The starting design is an 89-residue, three-helix minibinder against a PBP/GOBP family protein (pheromone- and general odorant-binding proteins) from Popillia japonica.

Target sequence: MKYVFATIYLSIYLSLVTCLTKEEVIQTVQQCAQEFNLSIQQVTSLRATAMANIDPDTNSKCFASCVAKKTNVVQNGKINEEVAKSVDAAAASVDLGPCQGVTGSDECDTNFQITKCAMQQFSKLNLNLI

Starting binder: NPFYSEEEQRGLLGDLEEMLEEYKRLVDSYKRTKGKDEERAREILLKTKISLISIEIHLKYLAMADIMEEEEAKRIFEERVRLLEEAVA

All structures and outcomes here are computed rather than measured, so read every binding effect as a prediction.

The binder's second helix supplies most of the interface, laying Ile50, Ile53, Ile57 and His58 along the target stretch from Thr44 to Ala52, while its Tyr61 and Met64 cover a patch around target Ile26. The opening loop meets target Gln30, helix 1 touches target Ile40 and Gln41, and helix 3 reaches the target's last residue, Ile130. Each candidate is made from, and compared with, the baseline: the best design so far.

## Candidate 1

Problem: What happens on changing Tyr4 to Asn in the binder's opening loop and Leu12 to Ser in helix 1?

Solution: Predicted affinity decreases sharply. Tyr4 rests on target Gln30 and Leu12 on target Ile40, and with smaller, polar replacements the model cannot place the binder reliably. Lost packing is a likely cause, though either change could be responsible.

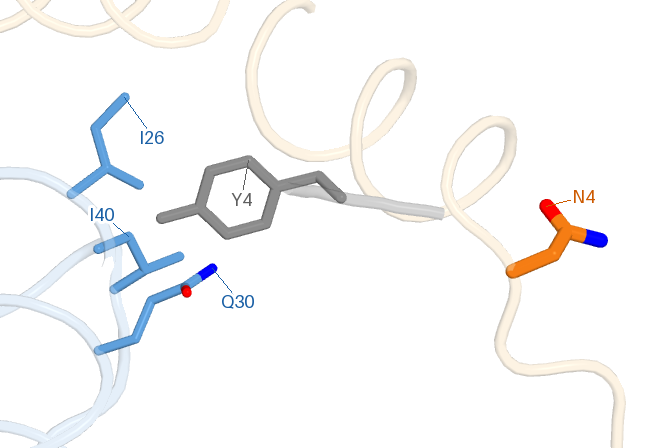
Tyr4 to Asn, with the old side chain gray, the new one orange, and target Ile26, Gln30 and Ile40 blue. Dashes in these pictures mark polar contacts in a single prediction; only those that persist from model to model count as bonds in the text.

## Candidate 2

Problem: How does the binder fare with Tyr61 to His in helix 2?

Solution: It is far less likely to bind, by the model. Tyr61 spans target Ile26, Val29, Ile40 and Thr44, whereas histidine yields no dependable pose. Its smaller, more polar ring probably covers this largely nonpolar patch poorly.

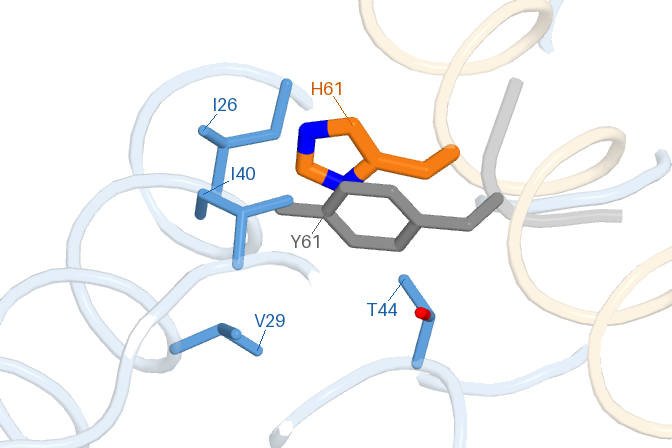
Tyr61 to His among target Ile26, Val29, Ile40 and Thr44.

## Candidate 3

Problem: What follows from Leu12 to Tyr in binder helix 1 with Lys49 to Ala in helix 2?

Solution: Predicted binding is greatly reduced. The original residues touch target Ile40 and Ile130, respectively, and the variant's placement is uncertain. Tyrosine may crowd its site, or alanine may leave a gap.

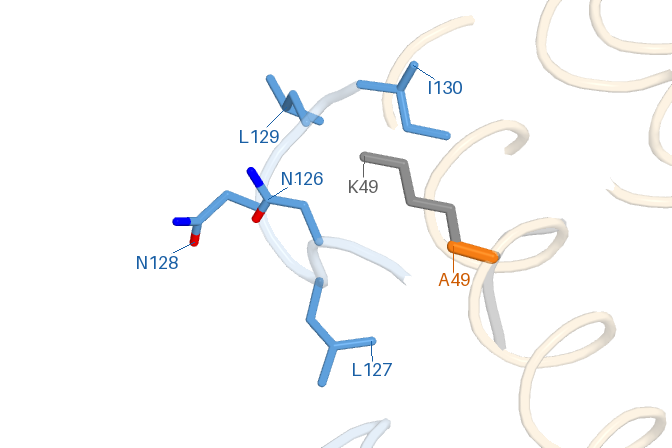
Lys49 to Ala beside the target's tail, Asn126 through Ile130.

## Candidate 4

Problem: What does Phe3 to Asn do in the binder's opening loop?

Solution: It is expected to reduce affinity. Asparagine keeps the contact with target Ile26 and the backbone hydrogen bond to target Gln30, but loses target Glu23, and the binder shifts. The ring may help seat this particular baseline.

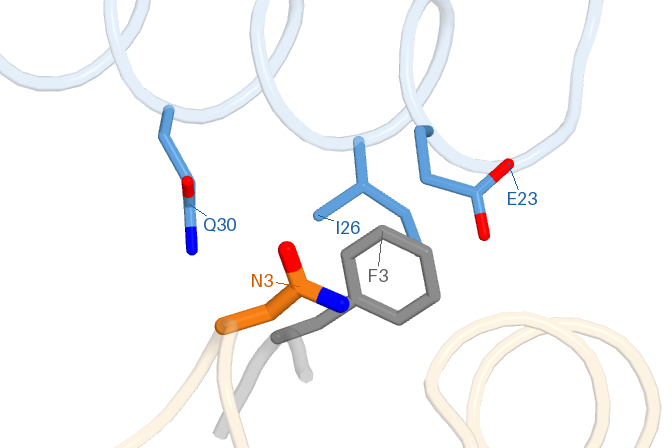
Phe3 to Asn near target Glu23, Ile26 and Gln30.

## Candidate 5

Problem: What is the effect of Ile57 to Val in binder helix 2?

Solution: Predicted affinity increases greatly, and this becomes the baseline. Valine stays against target Thr44 and Arg47 but gives up Ala48. Elsewhere, binder Met19 now meets target Gln41, and binder Ser54 meets target Ser45. A side chain shorter by one carbon may let the neighboring surfaces settle together.

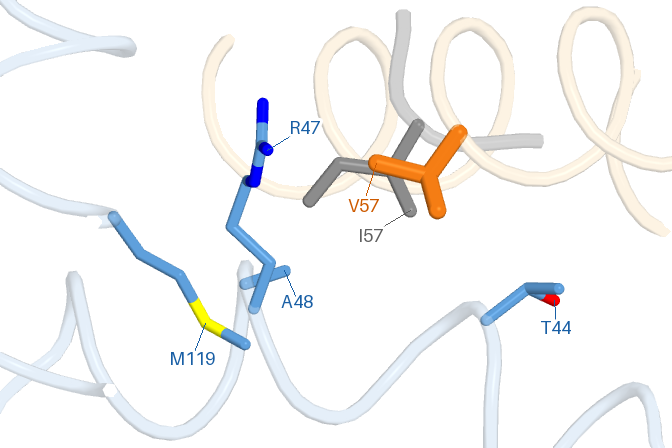
Ile57 to Val with target Thr44, Arg47, Ala48 and Met119.

## Candidate 6

Problem: With Val57 in place, how does the binder respond to Phe3 to Val?

Solution: Predicted binding is strongly reduced. Phe3 lies against target Glu23 and Ile26, while valine leaves the complex without a convincing arrangement. Being nonpolar is apparently not enough to replace the ring in this baseline.

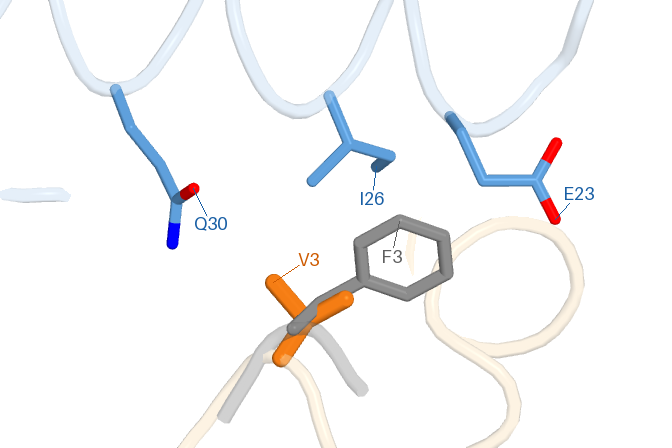
Phe3 to Val near target Glu23, Ile26 and Gln30.

## Candidate 7

Problem: What about Tyr4 to Ile, next along the binder's loop?

Solution: By the model, binding is much less likely. Tyr4 leans on target Gln30, and no reliable pose emerges with isoleucine. A flat ring may suit the glutamine's surface better than a branched chain, consistent with candidate 1.

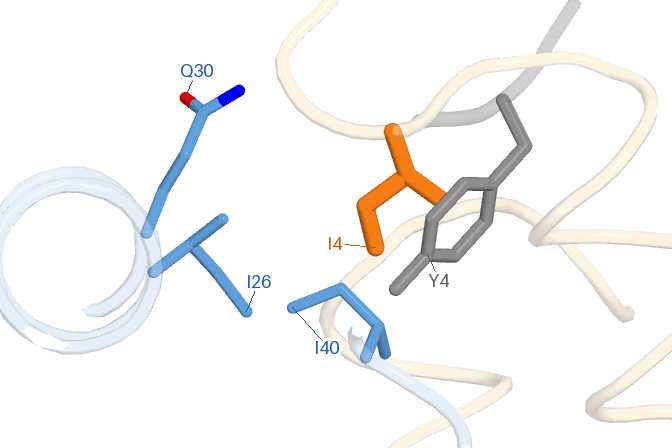
Tyr4 to Ile beside target Ile26, Gln30 and Ile40.

## Candidate 8

Problem: What comes of His58 to Tyr with Ala65 to Ser, both in binder helix 2?

Solution: Predicted binding is essentially unchanged, so the baseline stays. Tyrosine retains packing against target Gln41 and Thr44 and adds Ile40, but drops the hydrogen bond to Thr44. The binder shifts, and its Asp15 leaves target Gln41, so gains and losses may cancel. Position 65 only grazes target Ile26 either way.

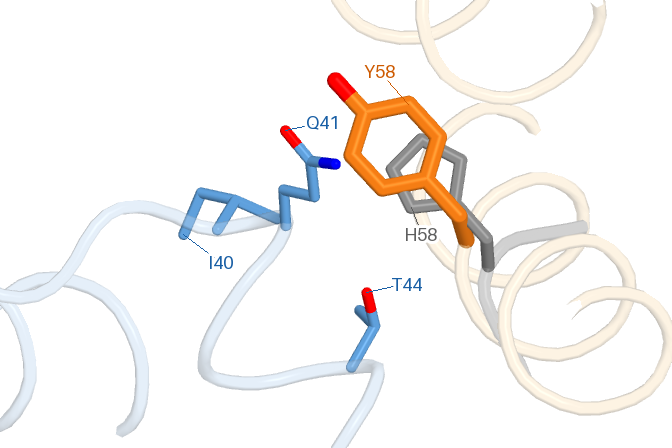
His58 to Tyr with target Ile40, Gln41 and Thr44.

## Candidate 9

Problem: How do Tyr61 to Met in binder helix 2 and Val81 to Leu in helix 3 fare?

Solution: Predicted affinity decreases steeply, and the binder has no trustworthy placement. Val81 has no stable target contact, so suspicion falls on losing the ring that covers target Ile26, Val29, Ile40 and Thr44, although this pair cannot establish that.

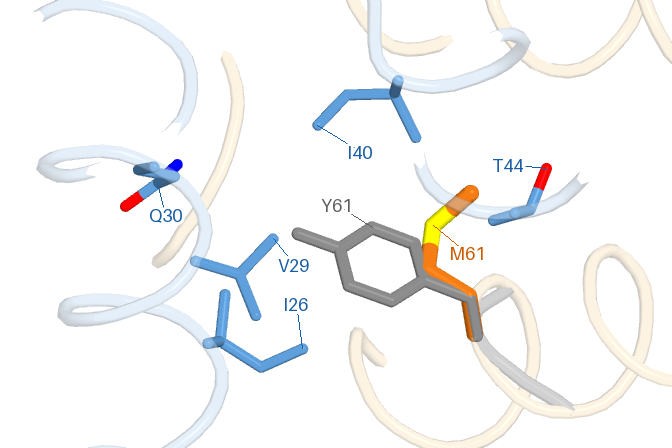
Tyr61 to Met among target Ile26, Val29, Gln30, Ile40 and Thr44.

## Candidate 10

Problem: What results from His58 to Ser in binder helix 2 with Asp66 to Glu in the following loop?

Solution: The pair is expected to reduce affinity greatly. Serine hardly reaches target Thr44, losing histidine's hydrogen bond and packing, and binder Tyr61 also loses Thr44. Glu66 keeps the salt bridge to target Lys22, and binder Lys49 gains a hydrogen bond to the backbone of target Ile130. Uncovering Thr44 is a plausible cause, but neither change is tested alone.

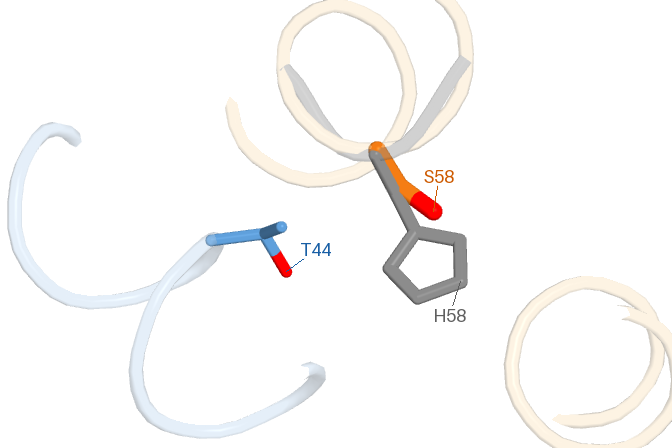
His58 to Ser beside target Thr44.

## Candidate 11

Problem: What does Glu85 to Val do in binder helix 3?

Solution: Predicted affinity decreases. Glutamate only brushes target Leu129, and valine has no lasting contact, so the contacts explain little.

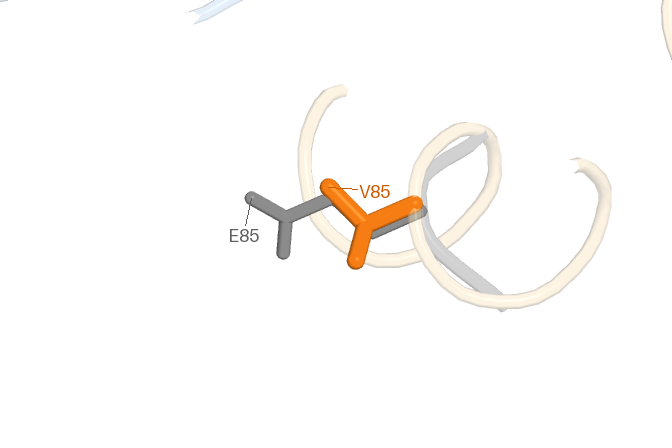
Glu85 to Val, with no target residue close enough to draw.

## Candidate 12

Problem: What happens with Arg40 to Lys in binder helix 2 and Leu84 to Ile in helix 3?

Solution: Predicted affinity holds about level, and neither change is kept. Binder position 40 makes no steady contact in either form. Isoleucine loses Leu84's contact with target Ile130, which suggests that this contact contributes little.

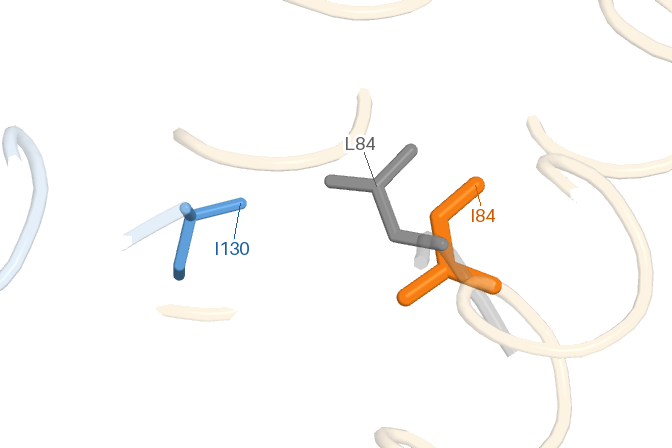
Leu84 to Ile near target Ile130.

## Candidate 13

Problem: How does Val88 to Leu, near the binder's end, affect the design?

Solution: It is about as likely to bind, by the model, and the baseline stands. Neither side chain consistently reaches the target, so the extra carbon presumably has nothing there to cover.

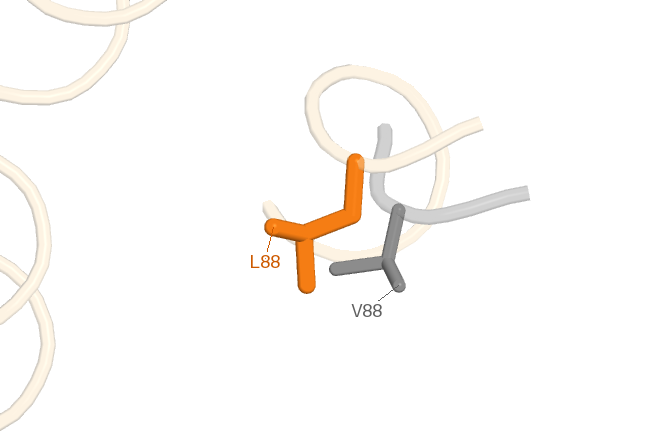
Val88 to Leu, with no target residue in drawing range.

## Candidate 14

Problem: What follows from Asp66 to Tyr in the loop after binder helix 2?

Solution: Predicted binding is sharply reduced. Aspartate forms a salt bridge with target Lys22, whereas neutral tyrosine merely skims target Lys22 and Glu23. Losing the charge pair is the likely cost.

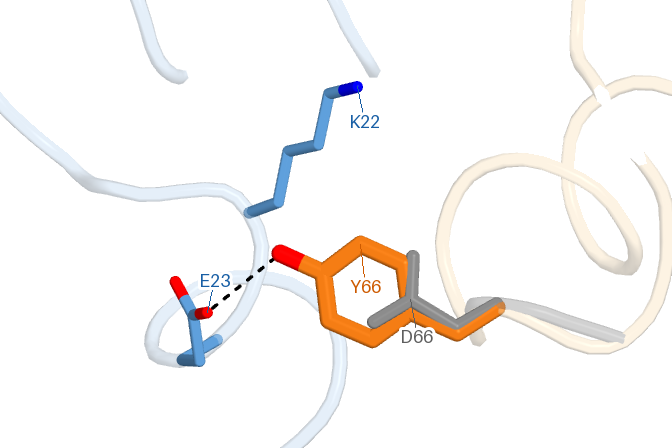
Asp66 to Tyr beside target Lys22 and Glu23.

## Candidate 15

Problem: What is the effect of reversing a charge in binder helix 3, Glu85 to Lys?

Solution: Predicted affinity decreases greatly. Only a faint touch on target Leu129 disappears, too little to explain this. Since neutral valine also does worse and positive lysine far worse, negative charge may be useful here.

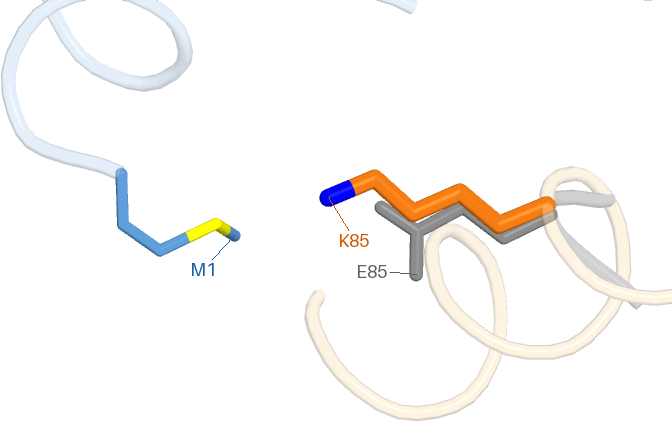
Glu85 to Lys with target Met1.

## Candidate 16

Problem: How do Asp15 to Thr and Glu18 to Gln fare in binder helix 1?

Solution: They are expected to reduce affinity. Asp15 packs against target Gln41, while threonine only grazes Gln41 and Thr44; position 18 has no steady partner either way. As the pose shifts, binder Met19, Ile50 and Ile53 lose target Gln41, Ala52 and Ala48, respectively. New contacts from binder Tyr4 to target Ile40 and binder Ile50 to target Met51 apparently do not compensate.

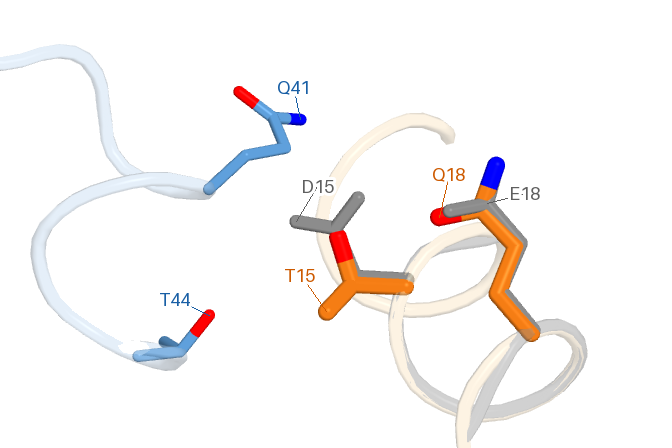
Asp15 to Thr and Glu18 to Gln with target Gln41 and Thr44.

## Candidate 17

Problem: What comes of Ile50 to Met with Val57 to Asp in binder helix 2?

Solution: Predicted binding is greatly improved, and both changes enter the baseline. Where Ile50 touches target Ala52, the longer methionine also reaches target Ala48 and Ile54. Asp57 stays against target Thr44 and turns simple packing on target Arg47 into a salt bridge. The binder shifts, its Ser54 hydrogen-bonds to target Ser45, and its Leu84 leaves target Ile130. Wider nonpolar coverage and charge pairing may both help, but their shares are unknown.

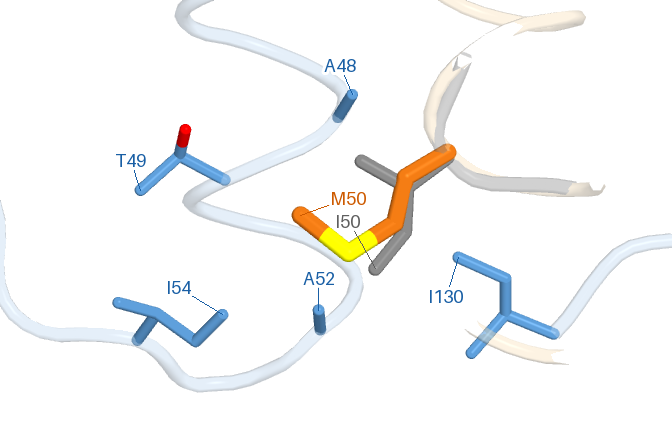
Ile50 to Met with target Ala48, Thr49, Ala52, Ile54 and Ile130.

## Candidate 18

Problem: On this baseline, what do Phe3 to Ser in the binder's opening loop and Lys60 to Ser in helix 2 do?

Solution: Predicted affinity barely moves, and neither is kept. Ser3 loses packing on target Glu23 and Ile26 but preserves the backbone hydrogen bond to Gln30. Position 60 trades contact with target Thr7 for a glancing touch on target Phe5. Binder Ser54 loses its hydrogen bond, and binder Asp66 nears the like-charged target Glu23. The contacts do not explain this tolerance, but Phe3 is evidently not always required.

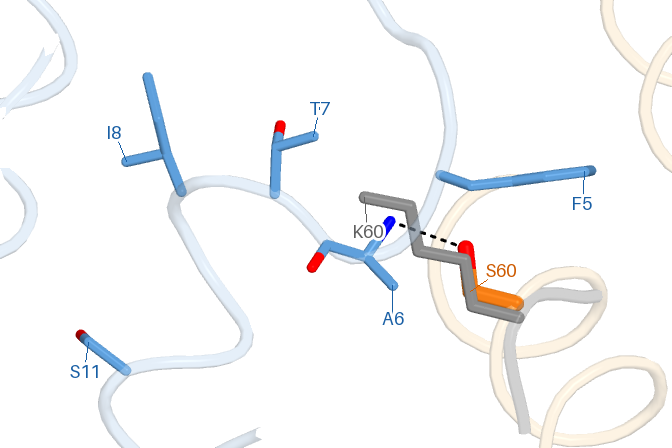
Lys60 to Ser near target Phe5, Ala6, Thr7, Ile8 and Ser11.

## Candidate 19

Problem: What results from His58 to Thr in binder helix 2 with Val88 to Leu in helix 3?

Solution: Predicted binding is about the same, so the baseline remains. Threonine keeps the hydrogen bond to target Thr44 without histidine's packing, and Leu88 has no stable contact. Binder Lys74 gains target Phe5, while binder Met19 loses target Gln41. Staying engaged with Thr44 may be what matters at position 58.

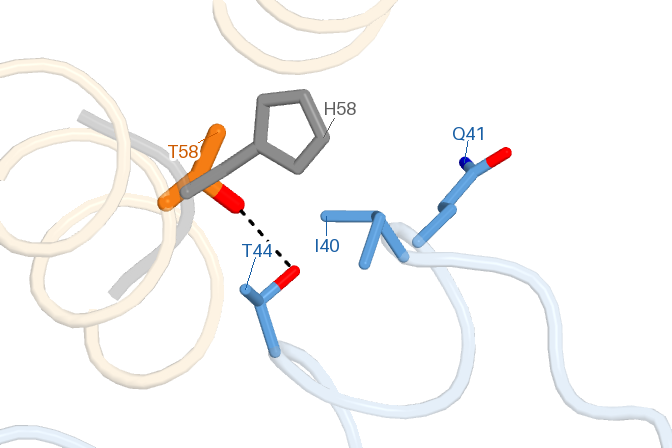
His58 to Thr with target Ile40, Gln41 and Thr44.

## What this target wants

The best design is candidate 17, which differs from the start by Ile50 to Met and Ile57 to Asp and has much higher predicted affinity, with a confidently modelled interface.

Final binder: NPFYSEEEQRGLLGDLEEMLEEYKRLVDSYKRTKGKDEERAREILLKTKMSLISIEDHLKYLAMADIMEEEEAKRIFEERVRLLEEAVA

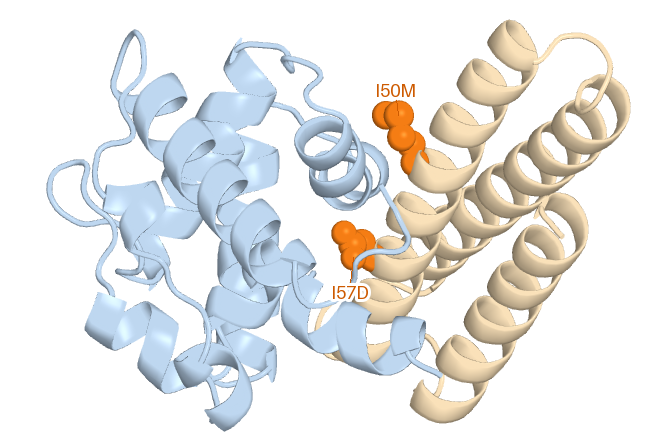
The whole final complex, with the target pale blue, the binder pale orange and side chains that differ from the start as orange spheres.

The predictions favor an interface carried by binder helix 2: tyrosine at 61 over target Ile26, Val29 and Ile40, and a long nonpolar methionine at 50 together with a short, acidic aspartate at 57 facing target Arg47. Binder position 58 appears to need a hold on target Thr44, through packing or a hydrogen bond.

Around that core, they favor binder Tyr4 against target Gln30, Asp66 opposite target Lys22, and Glu85 for reasons the contacts leave unclear. Keeping binder Leu12 and Asp15 is prudent, though the evidence comes only from paired changes, and the value of Phe3 seems to depend on context. The predictions argue against replacing the binder's tyrosines at 4 and 61, losing contact with target Thr44, or removing the negative charge at binder positions 66 and 85.